# Mutating an antibody Fv against a DUF222 protein

An arginine in a loop just past a short helix marks this site on a DUF222 domain-containing protein from Actinophytocola. Two aspartates follow it, and leucines precede it. Every structure and outcome here comes from a prediction model, and none was measured.

Target: MSVGNGMGELCGEAEFAELVTAMVNEAAPRLFAVVQELGERVDGRIAAWGMAFEDRADVVCDGATLLGVRSPECACRLLGRDPDVTARLVWVESPPVS

Starting Fv: VH: QVQLKESGPGLVAPSQSLSITCTVSGFSLKGDFINWVRQPPGKGLEWLGMIRNKEYTEYNSALKSRLSISKDNSKSQVFLKMNSLHTDDTARYYCAREFLMSLEYWGQGTTLTVSS VL: DIQMTQSPASLSASVGETVTITCRASGNIDGFVAWYQQKQGKSPQLLVYYASNLADGVPSRFSGSGSGTQYSLKINSLQPEDFGSYYCQHDDGDVVTFGGGTKLEIK

Backbone model:
């Protein structure tokens, strides 16, 4: 359900805010990170942040922004290239309902 | 500033062995993948192999029996050795640094001519 | 190993034209494609990585696209400095494969 088409007010301010929030929540990507584990649980770092959409992911890592990665798993392949590194896909949990 | 420079013998007789050195600067060789690529005159690019370290080295399957790639991190050097040279091995030889499964930085290349 | 079939092998175009170079992989490569430009007598230079991401300093008239087994490099508003050879490349994490190349000549 789209909110507004530029044709005057659809509703009051409080109702509009609820509609926009619902639209955002319905369309929101899932947030994830790619974590590089060095060795066997010796060390780790966040190598990239990503937004997963239905059919793609957009990813930001050191030195690059990757738009249109086919999946979060493809980002792990890119960032897990080094055989001494294990790339892990870690999803960020949704914040508490407020 | 990232730089790679290849150096080799220039001219070698058939059946002999080739050794080409790639000297790098501006990054730590220890943590990076170095690829070797060659280009015969007037022809396309042919991947030869790659090294991360002794345990992680890969070669072009058609050439694997004749190739050896090694490195010395303390000297910032990568070595390509090829045995049993043929005139078909005449080419420009490049080393290149990998970035996100692509070859971002290339050396200038060094030409090898295999001729009697 | 995946084979990369690049076409056309050669192409002539005028300044200002738009050209497209295509690579077809023998199997799905999930966007793991790079494109290189090589001017005569010079080393190859990376143009595009992971199908559609421009390397630093590459003009925005270059673009990469594609999915599955078919990928393209597009050059809008061709400039005189764009002549040379172009190569696609796939890296599966172990083995690198180049396409056969496309020689672009400016009329």
């Amino acid at each position: 359900m789209s909110v507004g088409n530029g044709m005057g007010e659809l509703c009051g301010e409080a109702e509009f805010a609820e509609l926009v929030t619902a639209m955002v929540n319905e369309a929101a990507p899932r947030l994830f990170a790619v974590v590089q584990e060095l060795g066997e649980r010796v060390d780790g770092r966040i190598a990239a942040w990503g937004m997963a959409f239905e059919d793609r992911a957009d990813v930001v890592c050191d030195g690059a922004t990757l738009l249109g990665v086919r999946s979060p798993e493809c980002a792990c392949r890119l960032l897990g290239r080094d055989p001494d590194v294990t790339a892990r896909l870690v999803w960020v949990e949704s914040p508490p309902v407020s | 500033q990232v730089q790679l420079k290849e150096s080799g013998p220039g001219l070698v007789a058939p059946s002999q062995s080739l050794s080409i050195t790639c000297t790098v600067s501006g990054f730590s060789l220890k943590g990076d993948f170095i690829n070797w690529v060659r280009q015969p005159p007037g022809k396309g690019l042919e991947w030869l192999g790659m090294i991360r370290n002794k345990e992680y080295t890969e070669y072009n399957s058609a050439l694997k029996s004749r190739l050896s790639i090694s490195k010395d991190n303390s000297k910032s050097q990568v070595f390509l050795k090829m045995n049993s040279l043929h005139t078909d091995d005449t080419a420009r030889y490049y080393c290149a640094r990998e970035f996100l499964m692509s070859l971002e930085y290339w050396g200038q290349g060094t030409t090898l001519t295999v001729s009697s | 190993d995946i084979q990369m079939t690049q076409s056309p092998a050669s192409l002539s175009a005028s300044v200002g034209e738009t050209v497209t170079i295509t690579c077809r992989a023998s199997g799905n490569i999930d966007g793991f494609v790079a494109w290189y430009q090589q001017k005569q007598g010079k080393s190859p230079q990376l143009l595009v990585y992971y199908a559609s991401n421009l390397a630093d300093g590459v003009p925005s008239r270059f673009s990469g696209s594609g999915s599955g087994t078919q990928y393209s490099l597009k050059i809008n508003s061709l400039q005189p400095e764009d002549f040379g050879s172009y190569y696609c490349q796939h890296d599966d994490g172990d083995v690198v494969t180049f396409g056969g190349g496309t020689k672009l000549e400016i009329k």

Numbering is sequential along each chain, and residues without a heavy-chain or light-chain label belong to the target. Initially that arginine, Arg81, pairs with heavy-chain Glu98. CDR-H2 meets Asp82, Pro83 and Asp84, while the light chain covers the helix around Leu78 and the strand around Leu67.

## Step 1: heavy-chain K54S, light-chain Y49K

Heavy-chain Lys54 in CDR-H2 has no steady contact, while light-chain Tyr49, in the framework, rests against Ala64 and Leu66. Predicted binding is improved, so this becomes the working design. The new serine hydrogen-bonds to Asp82, and the new lysine keeps only Leu66. Heavy-chain Arg52 trades its Asp82 salt bridge for a bond to the Arg81 backbone. A short hydroxyl probably suits this loop, though neither mutation is tested alone.

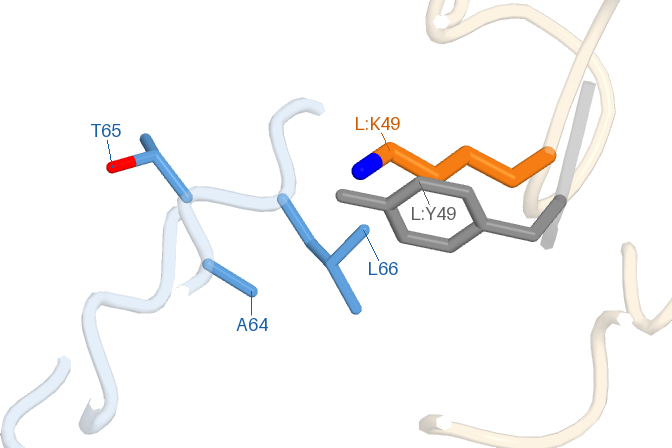
Light-chain Y49K near Ala64 and Leu66, with the old side chain gray, the new one orange and target residues blue. Here and below, any dashes link polar atoms that lie close in one sampled model; the description keeps to bonds found in a majority of the models.

## Step 2: heavy-chain S54D, light-chain K49Y and V95S

Heavy-chain Ser54 bonds to Asp82, light-chain Lys49 touches Leu66, and light-chain Val95 has no steady partner. The combination is predicted to be harmful and is dropped. The aspartate loses the Asp82 bond and sits against Pro83, where nearby Asp84 may repel it. The tyrosine still touches Leu66.

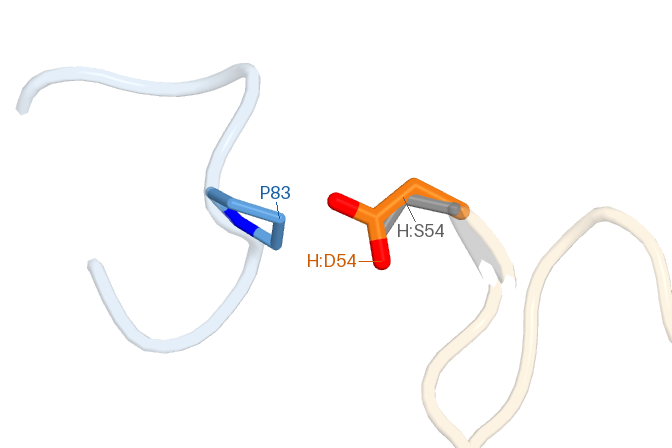
Heavy-chain S54D beside Pro83, with the old binder laid onto the new pose.

## Step 3: light-chain F32E, S52G and G93S

Light-chain Phe32 covers Cys74, Arg77 and Leu78, light-chain Ser52 grazes Leu67, and the light-chain Gly93 backbone bonds to Arg81. These mutations are expected to reduce affinity and are discarded. The model cannot place this variant reliably, possibly because a charge replaces a ring on a largely nonpolar patch.

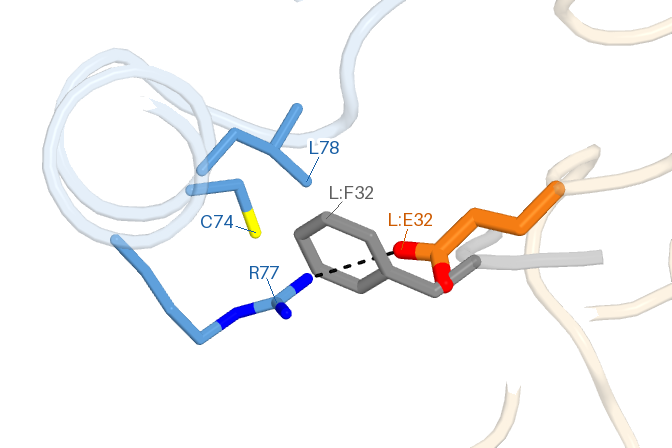
Light-chain F32E with Cys74, Arg77 and Leu78.

## Step 4: heavy-chain N53S and E98D

Heavy-chain Asn53 lacks a steady contact, and heavy-chain Glu98 in CDR-H3 pairs with Arg81. The change is predicted to stabilize the complex, and both mutations are kept. The shorter acid retains the salt bridge, the serine adds a hydrogen bond to Asp82, and heavy-chain Phe33 regains contact with Asp82. Smaller side chains may let the loop settle closer.

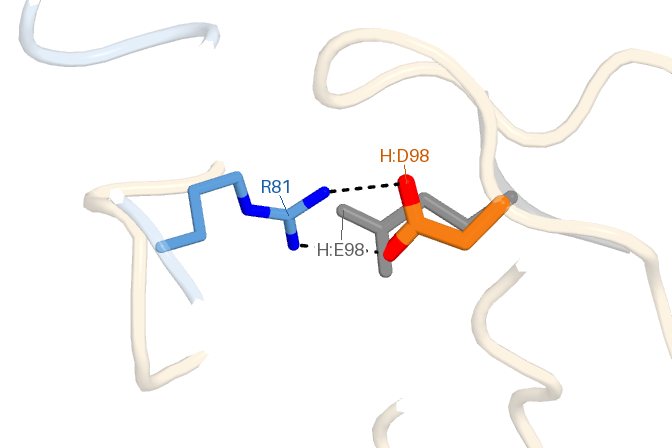
Heavy-chain E98D beside Arg81.

## Step 5: light-chain V33L and Y50Q

Light-chain Val33 makes no steady contact, while light-chain Tyr50 in CDR-L2 touches Val69 and bonds to the Arg70 backbone. Predicted binding is reduced, so the working design stands. Glutamine contacts Leu66 and Leu78 instead, and the leucine finds no partner. The cost could be the unreplaced Arg70 contact or altered packing within the Fv.

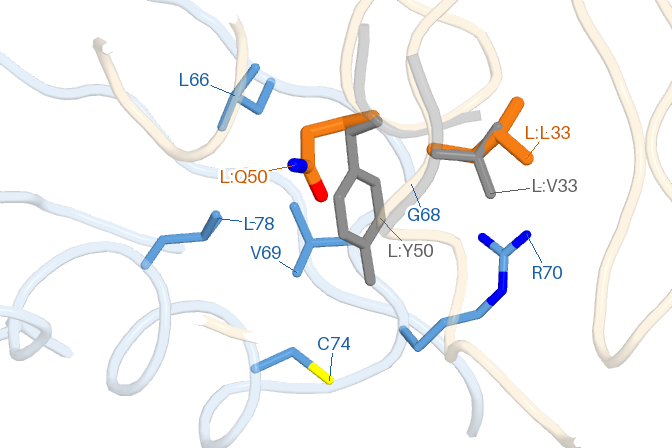
Light-chain Y50Q and V33L with Leu66, Val69, Arg70 and Leu78.

## Step 6: heavy-chain S54T, light-chain N53Q

Heavy-chain Ser54 holds Asp82 through backbone and side chain, and light-chain Asn53 touches Leu66 and bonds to the Leu67 backbone. The pair is expected to reduce affinity sharply and is rejected. Threonine keeps the side-chain bond but loses the backbone one, while glutamine adds a bond to the Thr65 backbone. These modest shifts hardly explain so large a drop.

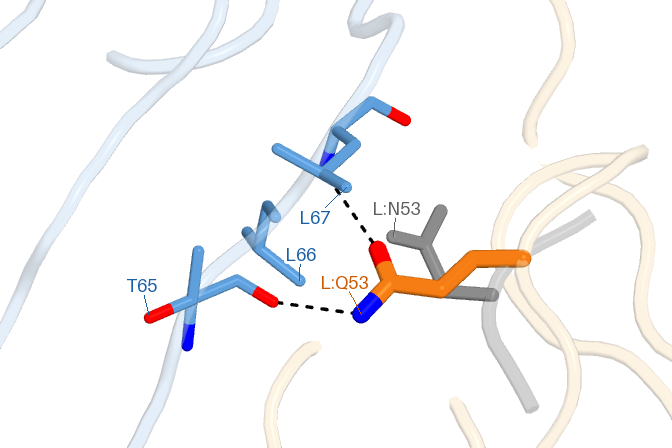
Light-chain N53Q along Thr65, Leu66 and Leu67.

## Step 7: heavy-chain F99L and L100S

In CDR-H3, heavy-chain Phe99 lies against Gly63 and Ala64, and heavy-chain Leu100 nestles among Leu66, Leu78 and Leu79. Predicted binding is greatly reduced, and neither mutation stays. No dependable arrangement emerges, plausibly because serine is too small and polar for the leucine cluster.

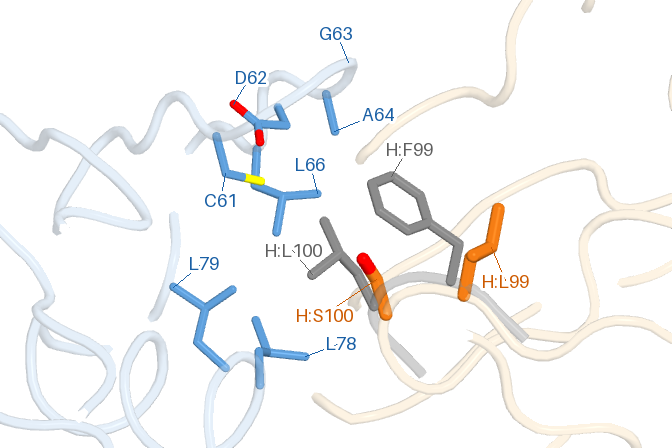
Heavy-chain L100S and F99L with Ala64, Leu66, Leu78 and Leu79.

## Step 8: heavy-chain L100V and M101L

Heavy-chain Leu100 occupies that cluster, and heavy-chain Met101 spans Leu78 and Arg81. These swaps are predicted to be very harmful and are dropped. The binding mode becomes uncertain, suggesting that reach and shape matter as well as hydrophobicity.

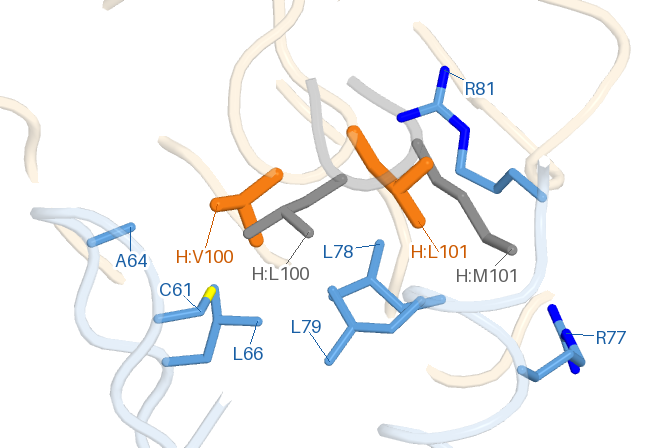
Heavy-chain L100V and M101L near Leu78, Leu79 and Arg81.

## Step 9: heavy-chain F33H, light-chain Y50H and N53S

Heavy-chain Phe33 in CDR-H1 leans on Arg81 and Asp82, while light-chain Tyr50 and Asn53 bond to the backbone at Arg70 and Leu67. The trio is predicted to destabilize the complex severely and is discarded. With no trustworthy structure, weakening of both ends of the interface is only a guess.

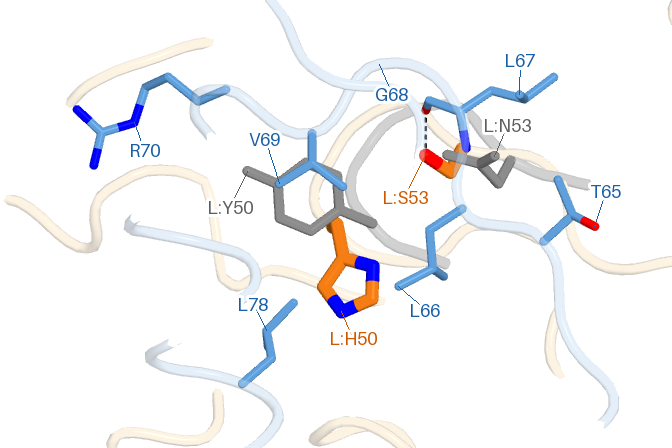
Light-chain Y50H and N53S with Leu67, Val69 and Arg70.

## Step 10: heavy-chain E58S, light-chain G31D and Y50Q

Heavy-chain Glu58 has no steady partner, light-chain Gly31 in CDR-L1 brushes Arg70, and light-chain Tyr50 contacts Val69 and Arg70. The set is expected to enhance affinity, and all three join the working design. The aspartate forms a salt bridge with Arg70, the glutamine lies against Leu67 and Leu78, and the serine stays unengaged. Since Y50Q also appeared in step 5, the new bridge may be compensating for the tyrosine's lost bond.

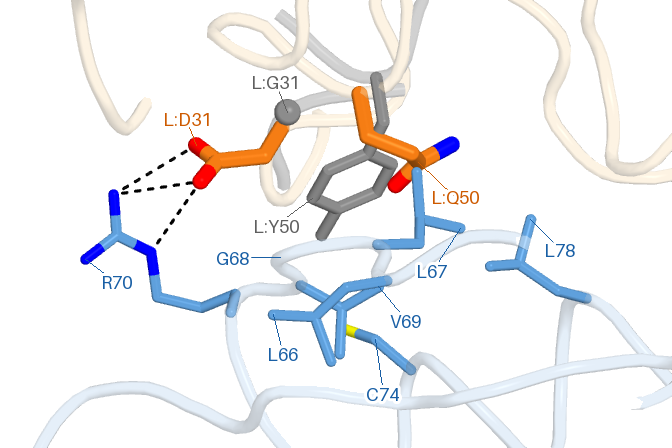
Light-chain Y50Q and G31D with Leu67, Arg70 and Leu78.

## Step 11: heavy-chain Y56K and L100D, light-chain G93K

Heavy-chain Tyr56 rests on Pro83, heavy-chain Leu100 now touches Cys61, Leu78 and Leu79, and light-chain Gly93 skims Arg81. Predicted binding falls steeply, so the working design is retained. The heavy-chain lysine pairs with Asp82 and Asp84, but the aspartate keeps only Leu78 and the light-chain lysine approaches positively charged Arg77. Lost packing and repulsion probably outweigh the added salt bridges.

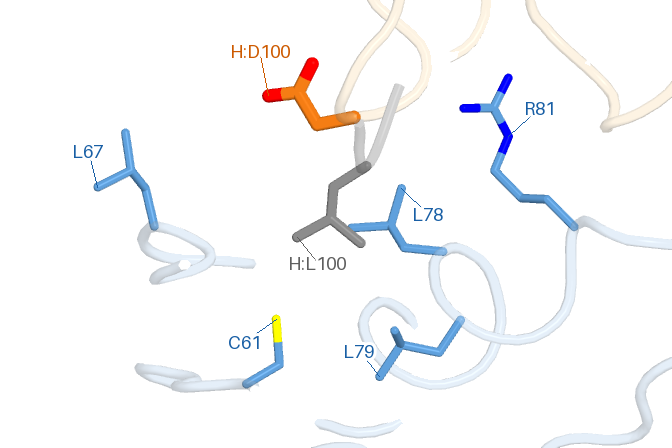
Heavy-chain L100D with Cys61, Leu78 and Leu79.

## Step 12: heavy-chain D98Y, light-chain N53S

Heavy-chain Asp98 pairs with Arg81, and light-chain Asn53 now touches Leu67 and bonds to the Gly68 backbone. The pair is predicted to be very harmful and is set aside. The Fv has no convincing placement, perhaps because tyrosine cannot balance the arginine's charge.

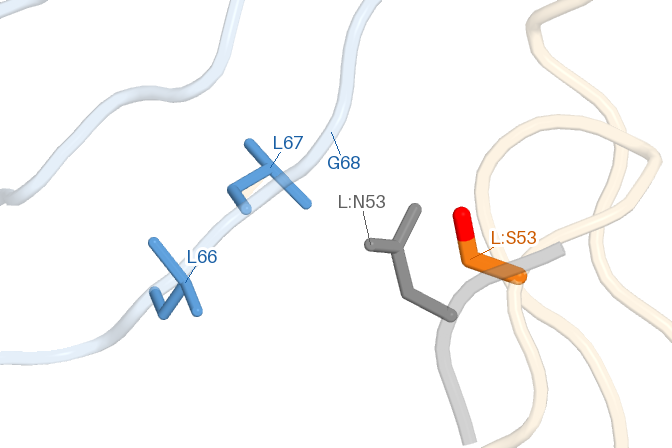
Light-chain N53S beside Leu66, Leu67 and Gly68.

## Step 13: heavy-chain S54G, light-chain D31L

Heavy-chain Ser54 bonds to Asp82 and touches Asp84, while light-chain Asp31 pairs with Arg70. A large loss of affinity is expected, and neither mutation is kept. The new contacts are unresolved, but removing both a hydroxyl and a carboxylate likely loosens separate polar anchors.

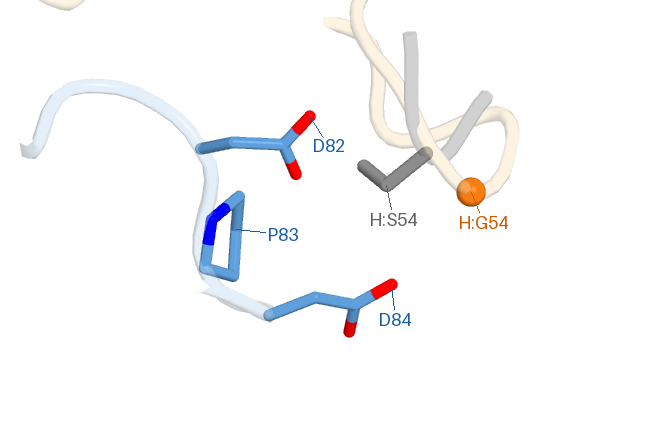
Heavy-chain S54G near Asp82 and Asp84, with the variant laid onto the earlier design's pose.

## Step 14: heavy-chain F33D and D98Y

Heavy-chain Phe33 lies against Arg81 and Asp82, and heavy-chain Asp98 supplies a countercharge to Arg81. The exchange is predicted to destabilize the complex greatly and is rejected. No reliable structure results. Ring and acid seem not to be interchangeable, and the relocated acid might repel Asp82.

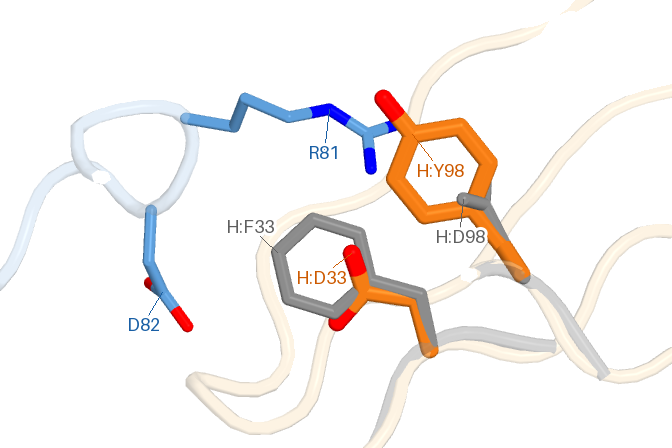
Heavy-chain F33D and D98Y by Arg81 and Asp82, overlaid on the earlier design's pose.

## Step 15: heavy-chain D98N and L100F, light-chain F32W

Heavy-chain Asp98 engages Arg81, while heavy-chain Leu100 and light-chain Phe32 cover the helix around Leu78. Predicted binding is much reduced, leaving the working design in place. The variant's position is uncertain, and either the neutralized acid or crowding by larger side chains could be responsible.

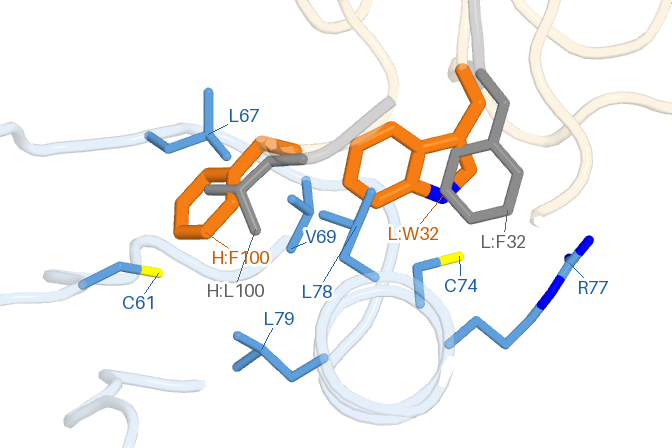
Heavy-chain L100F and light-chain F32W around Cys74, Leu78 and Leu79, overlaid on the earlier design's pose.

## Step 16: heavy-chain F99D, light-chain D91G

Heavy-chain Phe99 now only grazes Asp62, and light-chain Asp91 in CDR-L3 forms another salt bridge with Arg81. The mutations are expected to reduce affinity markedly and are dropped. The model finds no clear fit, possibly because Arg81 loses a partner while a new acid arrives near Asp62.

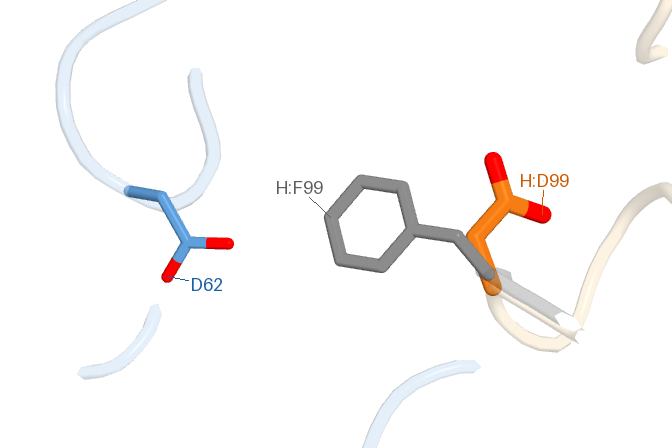
Heavy-chain F99D near Asp62, overlaid on the earlier design's pose.

## Step 17: heavy-chain L100V, light-chain G93R

Heavy-chain Leu100 contacts Cys61, Leu78 and Leu79, and light-chain Gly93 sits at the edge of Arg81. This pair is predicted to be very harmful and is not adopted. Its contacts cannot be read confidently, but valine may fall short of the cluster, and the added arginine may repel Arg81.

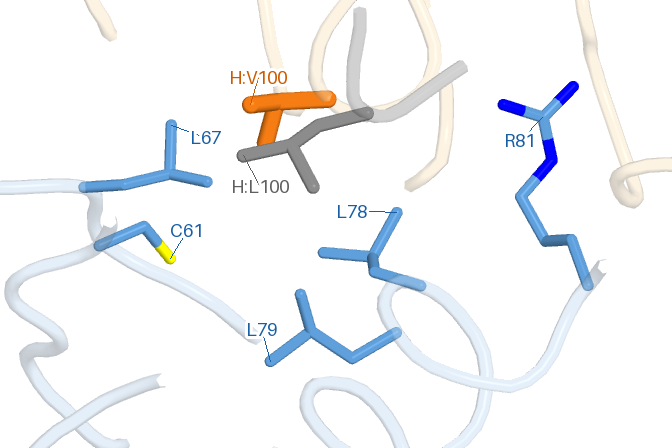
Heavy-chain L100V with Cys61, Leu78 and Leu79, overlaid on the earlier design's pose.

## Step 18: heavy-chain D98W, light-chain N53I

Heavy-chain Asp98 pairs with Arg81, and light-chain Asn53 bonds to the Gly68 backbone. The replacements are predicted to destabilize the complex strongly and are discarded. No credible placement remains, presumably because these hydrophobic side chains cannot reproduce either polar interaction.

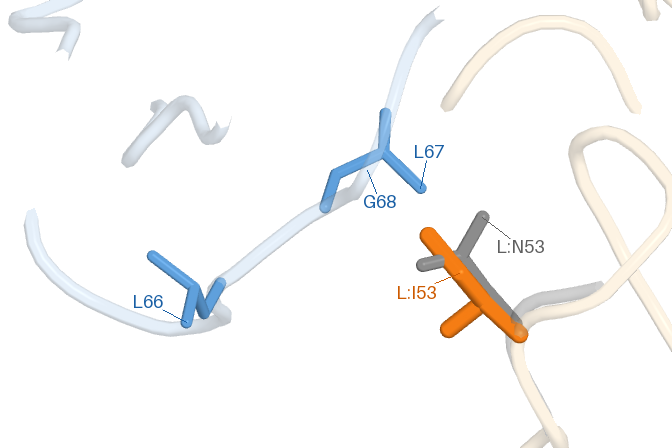
Light-chain N53I beside Leu67 and Gly68, overlaid on the earlier design's pose.

## The resulting design and what the target wants

The best design carries the mutations from steps 1, 4 and 10: heavy-chain N53S, K54S, E58S and E98D, and light-chain G31D, Y49K and Y50Q. Its predicted binding is greatly improved over the start, though the modelled interface is only moderately confident.

Final Fv: VH: QVQLKESGPGLVAPSQSLSITCTVSGFSLKGDFINWVRQPPGKGLEWLGMIRSSEYTSYNSALKSRLSISKDNSKSQVFLKMNSLHTDDTARYYCARDFLMSLEYWGQGTTLTVSS VL: DIQMTQSPASLSASVGETVTITCRASGNIDDFVAWYQQKQGKSPQLLVKQASNLADGVPSRFSGSGSGTQYSLKINSLQPEDFGSYYCQHDDGDVVTFGGGTKLEIK

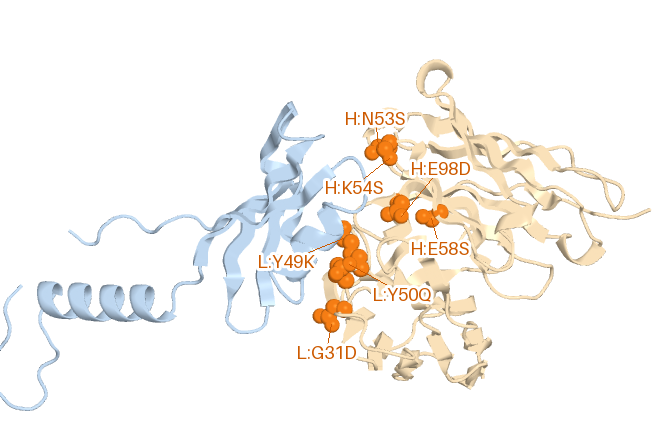
The whole final complex, with the target pale blue, the binder pale orange and side chains that differ from the start as orange spheres.

Because the mutations come in groups, preferences at single positions are inferences. Around Arg81, the predictions favor aspartates at heavy-chain 98 and light-chain 91, flanked by heavy-chain Phe33 and Met101. They favor small hydroxyls at heavy-chain 53 and 54 for Asp82, and well-fitted hydrophobic side chains, heavy-chain Leu100 and light-chain Phe32, on the helix. Light-chain Asp30 and Asp31 complement Arg77 and Arg70, while light-chain Asn53 offers a short amide to the strand backbone.

The predictions argue against removing either acid from Arg81, changing the size or polarity of heavy-chain Leu100, or replacing light-chain Asn53. They also disfavor putting like charges together, as with an acid at heavy-chain 54 or a base at light-chain 93.